Interviewer: The target is the DNA repair protein RecO: MMAKAEGIIIRTTDYGETNKIVTLYTKEFGKIGLMARGAKKPKNTLSAVSHVLFYGLCLFSKGRGLGTLYQAETLNSFRTIREDIEKMGYAALILELTDRLTEEGQPTQGVFNLLRDILLLIEKGTDPAVLAAIYAMKMMPFAGISPELNKCVHCGNQHITYSFSISGGGFLCPNCQHTDEYALQLSPGVQKLLPIIKAVPLERLGKVSLKPKTIGEIESIIYAYYEQNAGIKLRSRHFLEQLSKFRTK

The starting nanobody, numbered sequentially, is: EVQLVESGGGLVQPGGSLRLSCAASGFFNISRWSIGWVRRAPGKGEELVARLKAYFDSTYYADSVKGRFTISADISKNTAYLQMNSLRVEDTAVYYCARVKGGKSSDYGLGIWGQGTLVTVSS

Predicted structure:
């Protein structure tokens, strides 16, 4: 009935003239929809907290359908993210992916901690493009599209060199190249990094920086993989691509 | 080469039970890929009745079968199952095992399909 949980607002929608519906991703209850009554009213206590990327302690009613948000106390404002359009773009991408991959009312082991910790690392200044790539790779099993990155997806043998088959769902060795004429040739760095990015624990992630070409190649693979194998085309990805052109040219 | 082969269909009376099997072969690994059961009744479109993401033991059921059907898997045999209880005449359909794409069962696509197995519920 009444519940209190640490949560992150991943989506909001206006509802009528004064209200919002917020989608709260919580540690213990997964993704839940909550009515934030009066959230659009200037003097309402919910107006300041009913926004995407809110992170804090929430008091709400819990049931089968739409619940009600009563109170929220900020635990981290993510000011560094909000003040940097690139960091905000990657945060939005991460939140959009989370929303697209999770069922309402179905808690998924470890997703909240991963989401929270990724956002906190972006806030602290770790490279947001790298962190978004790590998040996207770690979320592939939740989408039911986990890639084979330890052996050839076709023959099962280990090799020194692989291409990447999006349709086959993983690495292809030279002997099996014929099974996917569209398999992507990988730079040696990207071939080494893909399994590392998927497997690395966040607490073991040191200071990391990747060359723009390397992270760009990784991003191209990840989001083509989501589009082809999960039917997920992320709106925030388009924004980041357009932002890249504007900021660098 | 990837194949999904269904079995276990047949004729059953209303209120009866059937268990469908889907043996996956080739590169289809049910611990990496989500799998589901789709049915087509005569003159109707396709309906996703159940989906399993075995890695997380995460399941989905259509409202029309919730509480009556159970999807499960044996990872070691690379085989998925659909236990169908309390069958009704409206459950009569060809049932297909399929790779299910997408993060949400309300917003999904389908990959490869099996040939299907007929379930007939009739007095």
């Amino acid at each position: 009935m009444m519940a209190k949980a640490e949560g992150i607002i991943i989506r909001t929608t206006d509802y009528g003239e004064t209200n919002k519906i917020v989608t709260l991703y919580t540690k213990e209850f997964g993704k839940i929809g909550l009515m934030a009554r009066g959230a659009k009213k200037p003097k309402n206590t919910l107006s300041a907290v009913s926004h995407v990327l809110f992170y804090g302690l929430c008091l709400f009613s819990k049931g089968r359908g739409l619940g009600t948000l009563y109170q929220a106390e900020t635990l981290n404002s993510f000011r560094t993210i909000r003040e940097d359009i690139e960091k905000m773009g990657y945060a939005a991408l991460i939140l959009e992916l989370t929303d697209r991959l999770t069922e309402e009312g179905q808690p998924t082991q470890g997703v909240f901690n991963l989401l929270r910790d990724i956002l906190l690392l972006i806030e602290k200044g770790t490279d947001p493009a790298v962190l978004a790539a790590i998040y996207a790779m770690k979320m592939m099993p939740f989408a039911g599209i986990s890639p084979e990155l330890n052996k050839c997806v076709h023959c099962g043998n280990q090799h020194i060199t692989y291409s990447f088959s999006i349709s086959g769902g993983g690495f292809l060795c030279p002997n099996c190249q014929h099974t996917d004429e569209y398999a992507l040739q990988l730079s040696p760095g990207v071939q080494k990094l893909l399994p590392i990015i998927k497997a690395v624990p966040l607490e073991r992630l040191g200071k990391v920086s990747l060359k723009p070409k390397t992270i760009g190649e990784i991003e191209s693979i990840i989001y083509a993989y989501y589009e082809q194998n999960a039917g997920i085309k992320l709106r925030s990805r388009h924004f980041l691509e357009q932002l890249s052109k504007f900021r660098t040219k | 080469e990837v194949q999904l082969v269904e079995s276990g269909g047949g004729l059953v009376q209303p209120g009866g039970s059937l268990r469908l099997s889907c043996a996956a072969s080739g590169f289809f690994n049910i611990s990496r890929w989500s799998i589901g059961w789709v049915r087509r009744a005569p003159g109707k479109g396709e309906e996703l009745v159940a989906r399993l993401k075995a890695y997380f033991d995460s399941t989905y059921y259509a409202d029309s079968v919730k509480g009556r059907f159970t999807i499960s898997a044996d990872i070691s045999k690379n085989t998925a199952y659909l236990q169908m209880n309390s069958l009704r005449v409206e459950d009569t359909a060809v049932y297909y095992c399929a790779r299910v794409k997408g993060g949400k069962s309300s917003d999904y696509g389908l990959g490869i399909w099996g040939q299907g197995t007929l379930v007939t519920v009739s007095s």

Designer: All structures and binding effects here are computed, not measured.

Interviewer: The first trial is R99W, in the binder's CDR3, where Arg99 hydrogen-bonds to RecO's Asn229. Is it likely to strengthen binding?

Designer: No, it is predicted to weaken it, so the starting design stays. The variant has no reliable pose, but tryptophan probably cannot reproduce arginine's flexible polar reach.

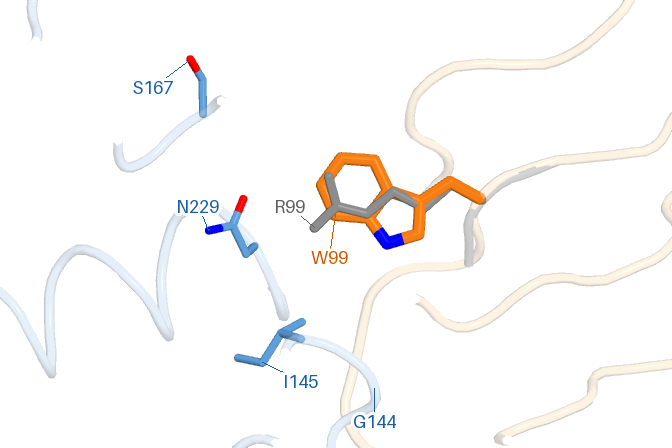
R99W laid onto the earlier pose near RecO's Ile145 and Asn229, with the old side chain gray, the new orange and target residues blue. The close-ups each come from a single predicted structure, whose polar contacts are dashed; the text goes by what most predictions agree on, which may be fewer bonds.

Interviewer: Next come F27Y and K104R. Phe27 in CDR1 rests against RecO's Val153 and His154; Lys104 in CDR3 lies against RecO's Arg100, Thr102 and Glu103, near Lys31. True or false: the pair would cost some binding.

Designer: False; predicted binding improves, making this the running best. Tyr27 meets RecO's Val153 and Gly168. Arg104 keeps the same packing, close to the target's positive Arg11, Lys31 and Arg100. These contacts don't explain the gain, and neither mutation can be credited alone.

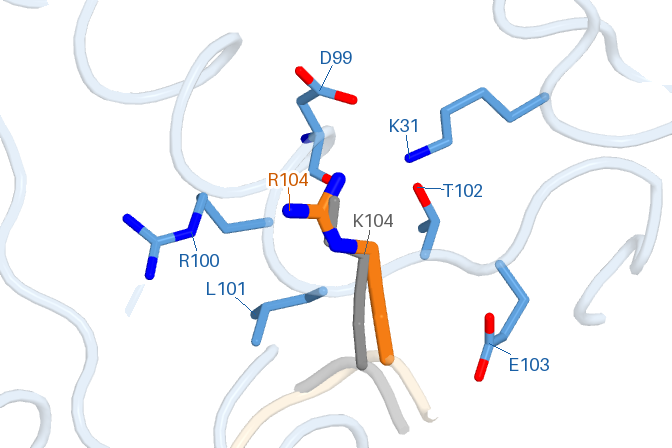
K104R among RecO's Lys31, Arg100, Thr102 and Glu103.

Interviewer: Arg32 in CDR1 hydrogen-bonds to the target backbone at Ser146 and Gly169 and leans on Glu148. What does R32T do to binding?

Designer: It sharply weakens predicted binding, leaving no dependable pose. Threonine is probably too short to span those partners.

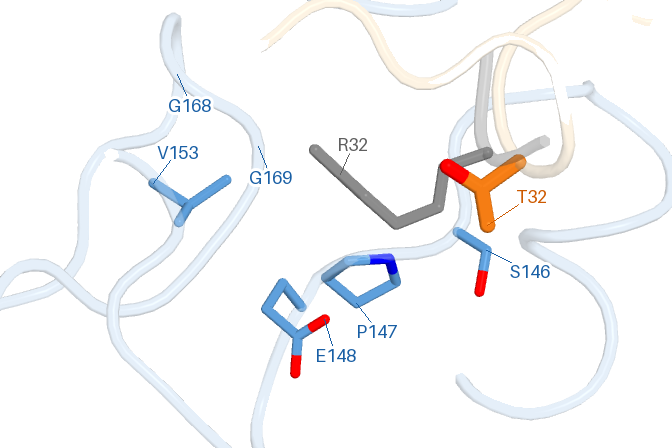
R32T near RecO's Ser146, Glu148 and Gly169.

Interviewer: Its neighbor Trp33 sits against RecO's Ile145, Gly169 and Asn229. With W33N, would the complex be more or less stable?

Designer: Far less stable, by prediction. The placement is uncertain, but a small polar amide presumably cannot cover the surface that the broad ring does.

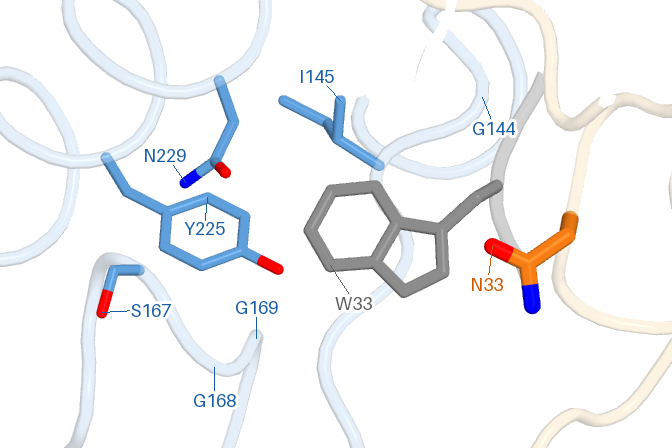
W33N beside RecO's Ile145, Gly169 and Asn229.

Interviewer: Lys101 in CDR3 hydrogen-bonds to the backbone of RecO's Gln228 and lies along Asn229 and Ala230. Is K101L likely to strengthen binding?

Designer: No, weaker binding is expected. No clear pose emerges, though leucine's inability to donate a side-chain hydrogen bond may matter.

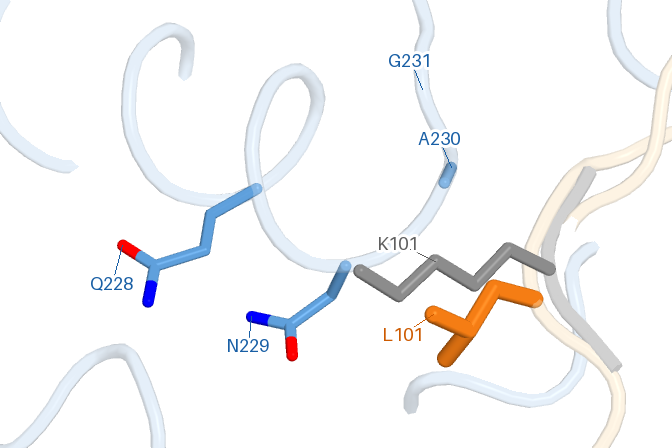
K101L by RecO's Gln228, Asn229 and Ala230.

Interviewer: Now F56V with G102F. Phe56 in CDR2 contacts RecO's Pro141 and Phe142, while Gly102 in CDR3 bonds backbone to backbone with RecO's Ala230. True or false: these mutations would cost binding.

Designer: True, computed binding falls, and the pair is set aside. Val56 keeps the same partners. Phe102 presses against RecO's Arg100, Leu101, Ala143 and Ile232, but the Ala230 bond disappears, as does the bond from binder Lys101 to target Gln228. The added ring may displace the loop, although this trial alone cannot separate the mutations.

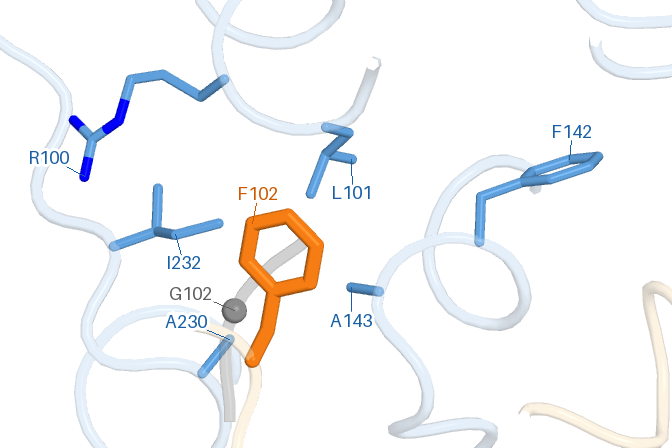
G102F among RecO's Arg100, Leu101, Ala143, Ala230 and Ile232.

Interviewer: Ser34 in CDR1 makes a backbone hydrogen bond with RecO's Gly144, as binder Gly102 does with target Ala230. What do S34R and G102I do together?

Designer: They greatly weaken modelled binding, and the variant cannot be placed with confidence. Either larger side chain might keep the backbones apart.

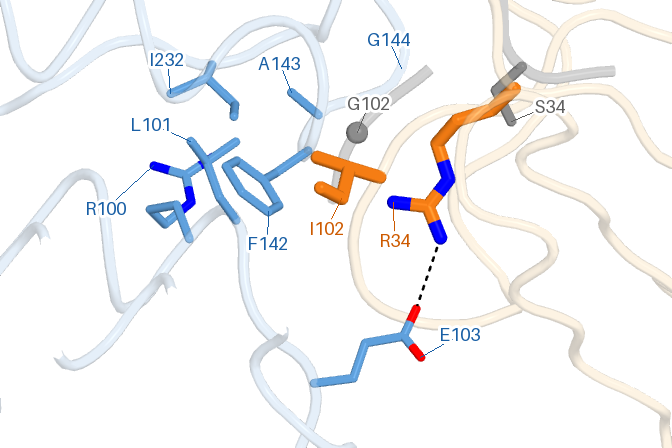
S34R and G102I near RecO's Arg100, Ala143, Gly144 and Ile232.

Interviewer: If F56V went in alone, replacing the ring against RecO's Pro141 and Phe142, would the complex be more or less stable?

Designer: More stable in the prediction, so F56V joins F27Y and K104R in the running best. Val56 retains those contacts, while the binder's Ser34 and Lys53 now nestle against RecO's Gly144 and Phe142, respectively. A smaller hydrophobic group may let its neighbors settle closer. This also points to G102F as the liability in the earlier pairing.

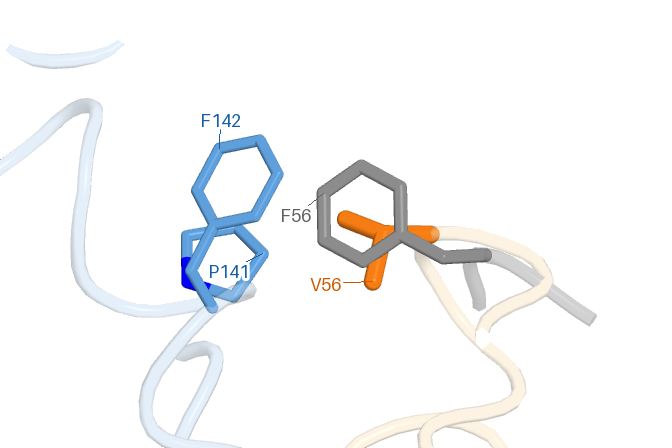
F56V beside RecO's Pro141 and Phe142.

Interviewer: Take G102E with G103S. Binder Gly102 has its backbone bond to RecO's Ala230, and binder Gly103 only grazes RecO's Arg100, Leu101, Phe142 and Ile232. Is stronger binding likely?

Designer: No, it is predicted to be much weaker. Glu102 loses that bond and sits near the target's similarly negative Glu103. Ser103 makes only faint contact, and binder Arg104 comes off target Thr102. Repulsion or lost glycine flexibility could be responsible.

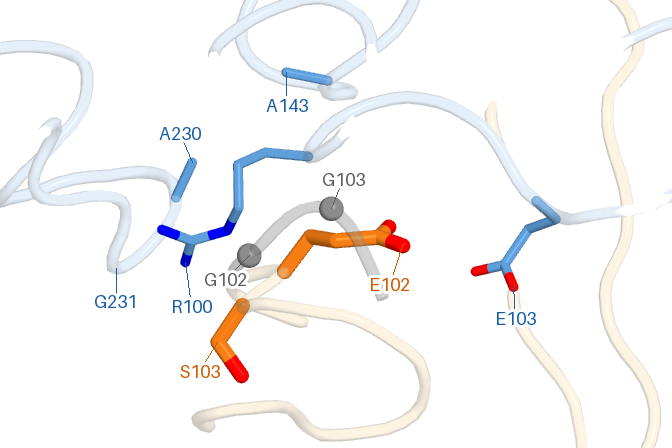
G102E and G103S near RecO's Arg100, Glu103 and Ala230, with the old binder laid onto the new pose.

Interviewer: Asp107 in CDR3 just brushes RecO's Arg100 in the running best. True or false: D107F would cost binding.

Designer: True, and the predicted loss is large. Phe107 finds no consistent partner, and binder Tyr27 loses touch with target Gly168. The contacts hardly explain so big an effect. Aspartate forms a salt bridge with that arginine in the starting design, so its charge may still help.

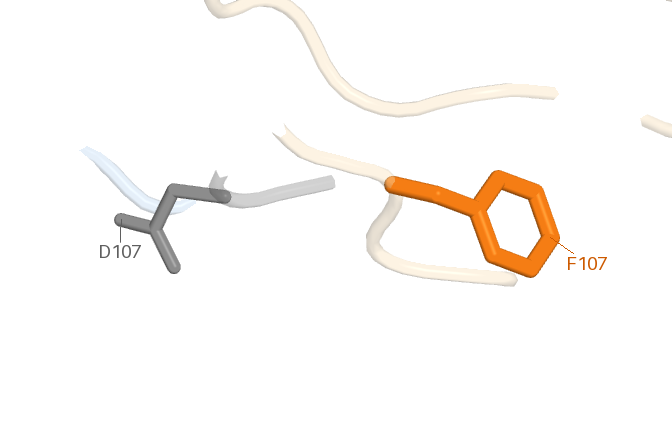
D107F with the old binder laid onto the new pose and no target residue near enough to draw.

Interviewer: Back to binder Arg32, now hydrogen-bonded to the target backbone at Ile145, Ser146 and Gly169. What does R32F do to binding?

Designer: Computed binding drops steeply, with no trustworthy pose. Bulk alone seems insufficient: like threonine, phenylalanine lacks arginine's long reach and charged, hydrogen-bonding tip.

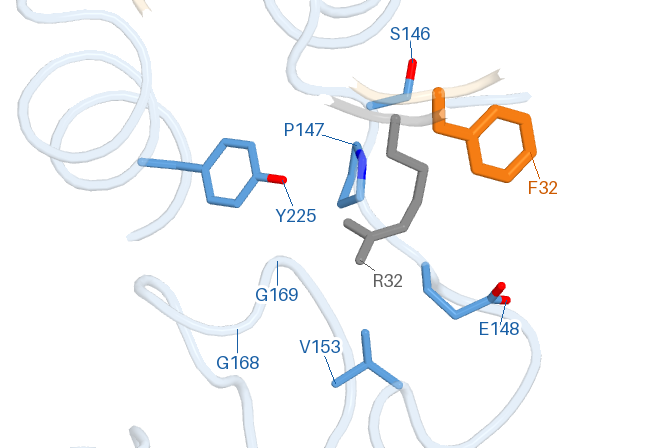
R32F near RecO's Ser146, Glu148 and Gly169.

Interviewer: If W33R replaced the binder's ring against RecO's Ile145, Gly169 and Asn229, would the complex be more or less stable?

Designer: Less stable, as modelled. Arg33 still touches RecO's Ile145, and hydrogen-bonds to Tyr225 and the backbone of Ile145 and Ser146. Those bonds apparently don't repay the lost packing against Gly169 and Asn229.

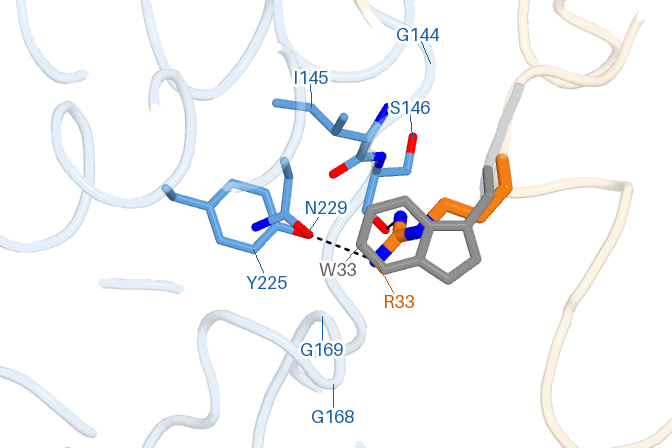
W33R among RecO's Ile145, Ser146, Tyr225 and Asn229.

Interviewer: And W33H, at that same tryptophan? Is it likely to strengthen binding?

Designer: No, the prediction is weaker binding. His33 merely skims RecO's Gly144. Binder Ser34 loses its packing there, and binder Arg99 loses its packing and backbone bond to target Asn229. The larger ring probably supports the surrounding contacts too.

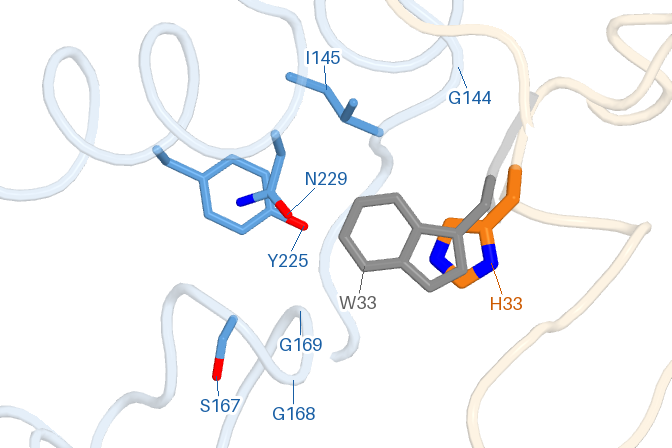
W33H near RecO's Gly144, Ile145 and Asn229.

Interviewer: Consider R32K with S106K. Binder Arg32 has its bonds to the target backbone, while Ser106 in CDR3 lightly touches RecO's Glu103. True or false: the pair would cost binding.

Designer: True, binding is expected to fall. Lys32 keeps the packing and backbone-to-backbone bond with RecO's Ser146 but loses arginine's other contacts, and Lys106 has no steady partner. Positive charge alone seems inadequate at position 32, though S106K may contribute.

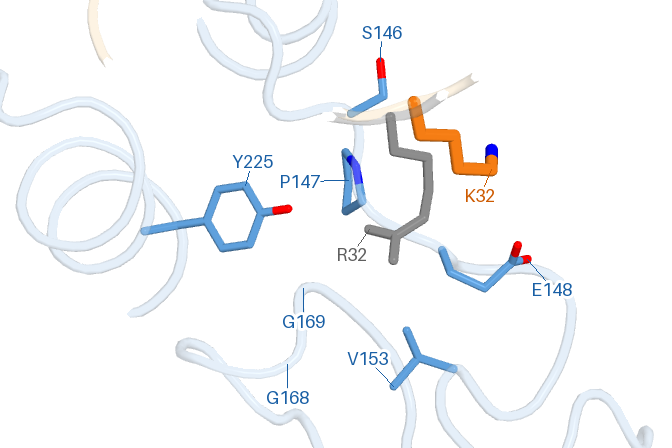
R32K beside RecO's Ser146, Glu148 and Gly169.

Interviewer: Tyr55 in CDR2 rests on RecO's Pro141. What does Y55A do to binding?

Designer: It greatly strengthens predicted binding and is carried forward. Ala55 scarcely reaches RecO's Pro141 and Ser146, while binder Arg104 gains a hydrogen bond to the backbone of target Asp99. Removing the ring may let the binder seat better, though the contacts only partly explain the gain.

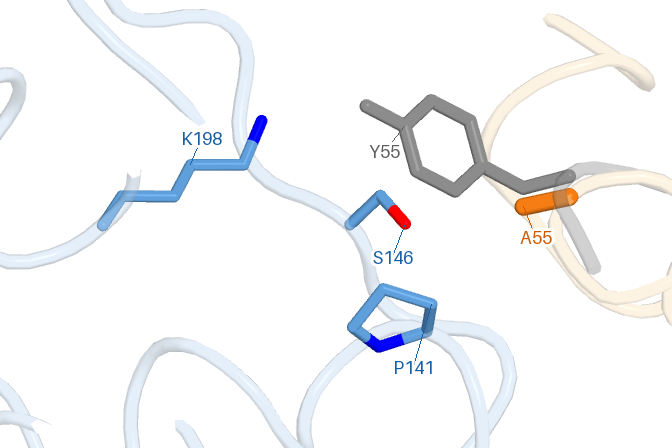
Y55A near RecO's Pro141, Ser146 and Lys198.

Interviewer: Which design is best overall?

Designer: The one carrying F27Y, Y55A, F56V and K104R, predicted to bind far better than the start, with a confidently modelled interface: EVQLVESGGGLVQPGGSLRLSCAASGYFNISRWSIGWVRRAPGKGEELVARLKAAVDSTYYADSVKGRFTISADISKNTAYLQMNSLRVEDTAVYYCARVKGGRSSDYGLGIWGQGTLVTVSS

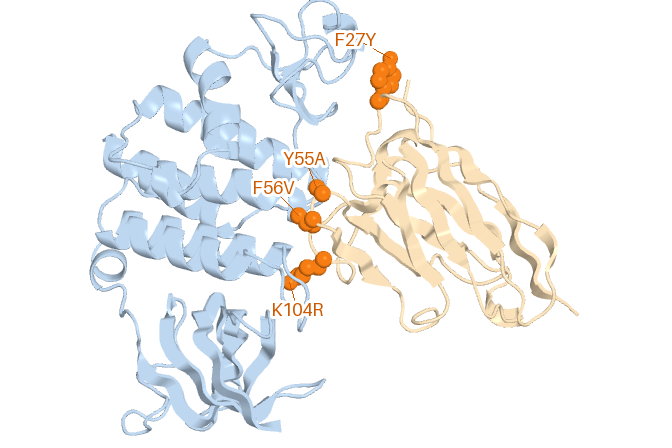
The whole final complex, with RecO pale blue, the binder pale orange and side chains that differ from the start as orange spheres.

Interviewer: What does this target want from a binder?

Designer: The predictions favor hydrogen bonds to RecO's backbone, supported by close packing. In CDR1, that means long, polar Arg32 reaching the target's Ser146 and Gly169, broad Trp33 covering its Ile145, and probably a small residue like Ser34 against its Gly144. In CDR2, they favor compact, nonpolar Ala55 and Val56 by the target's Pro141.

In CDR3, they favor the long hydrogen-bond donors Arg99 and Lys101 around RecO's Asn229, glycine at 102 against its Ala230, and aspartate over phenylalanine at 107. Binder Arg104 ends up salt-bridged to target Asp99, though its benefit cannot be separated from that of binder Tyr27. The predictions argue against replacing the binder's Arg32 or Trp33, crowding its Gly102, or keeping aromatic rings at 55 and 56.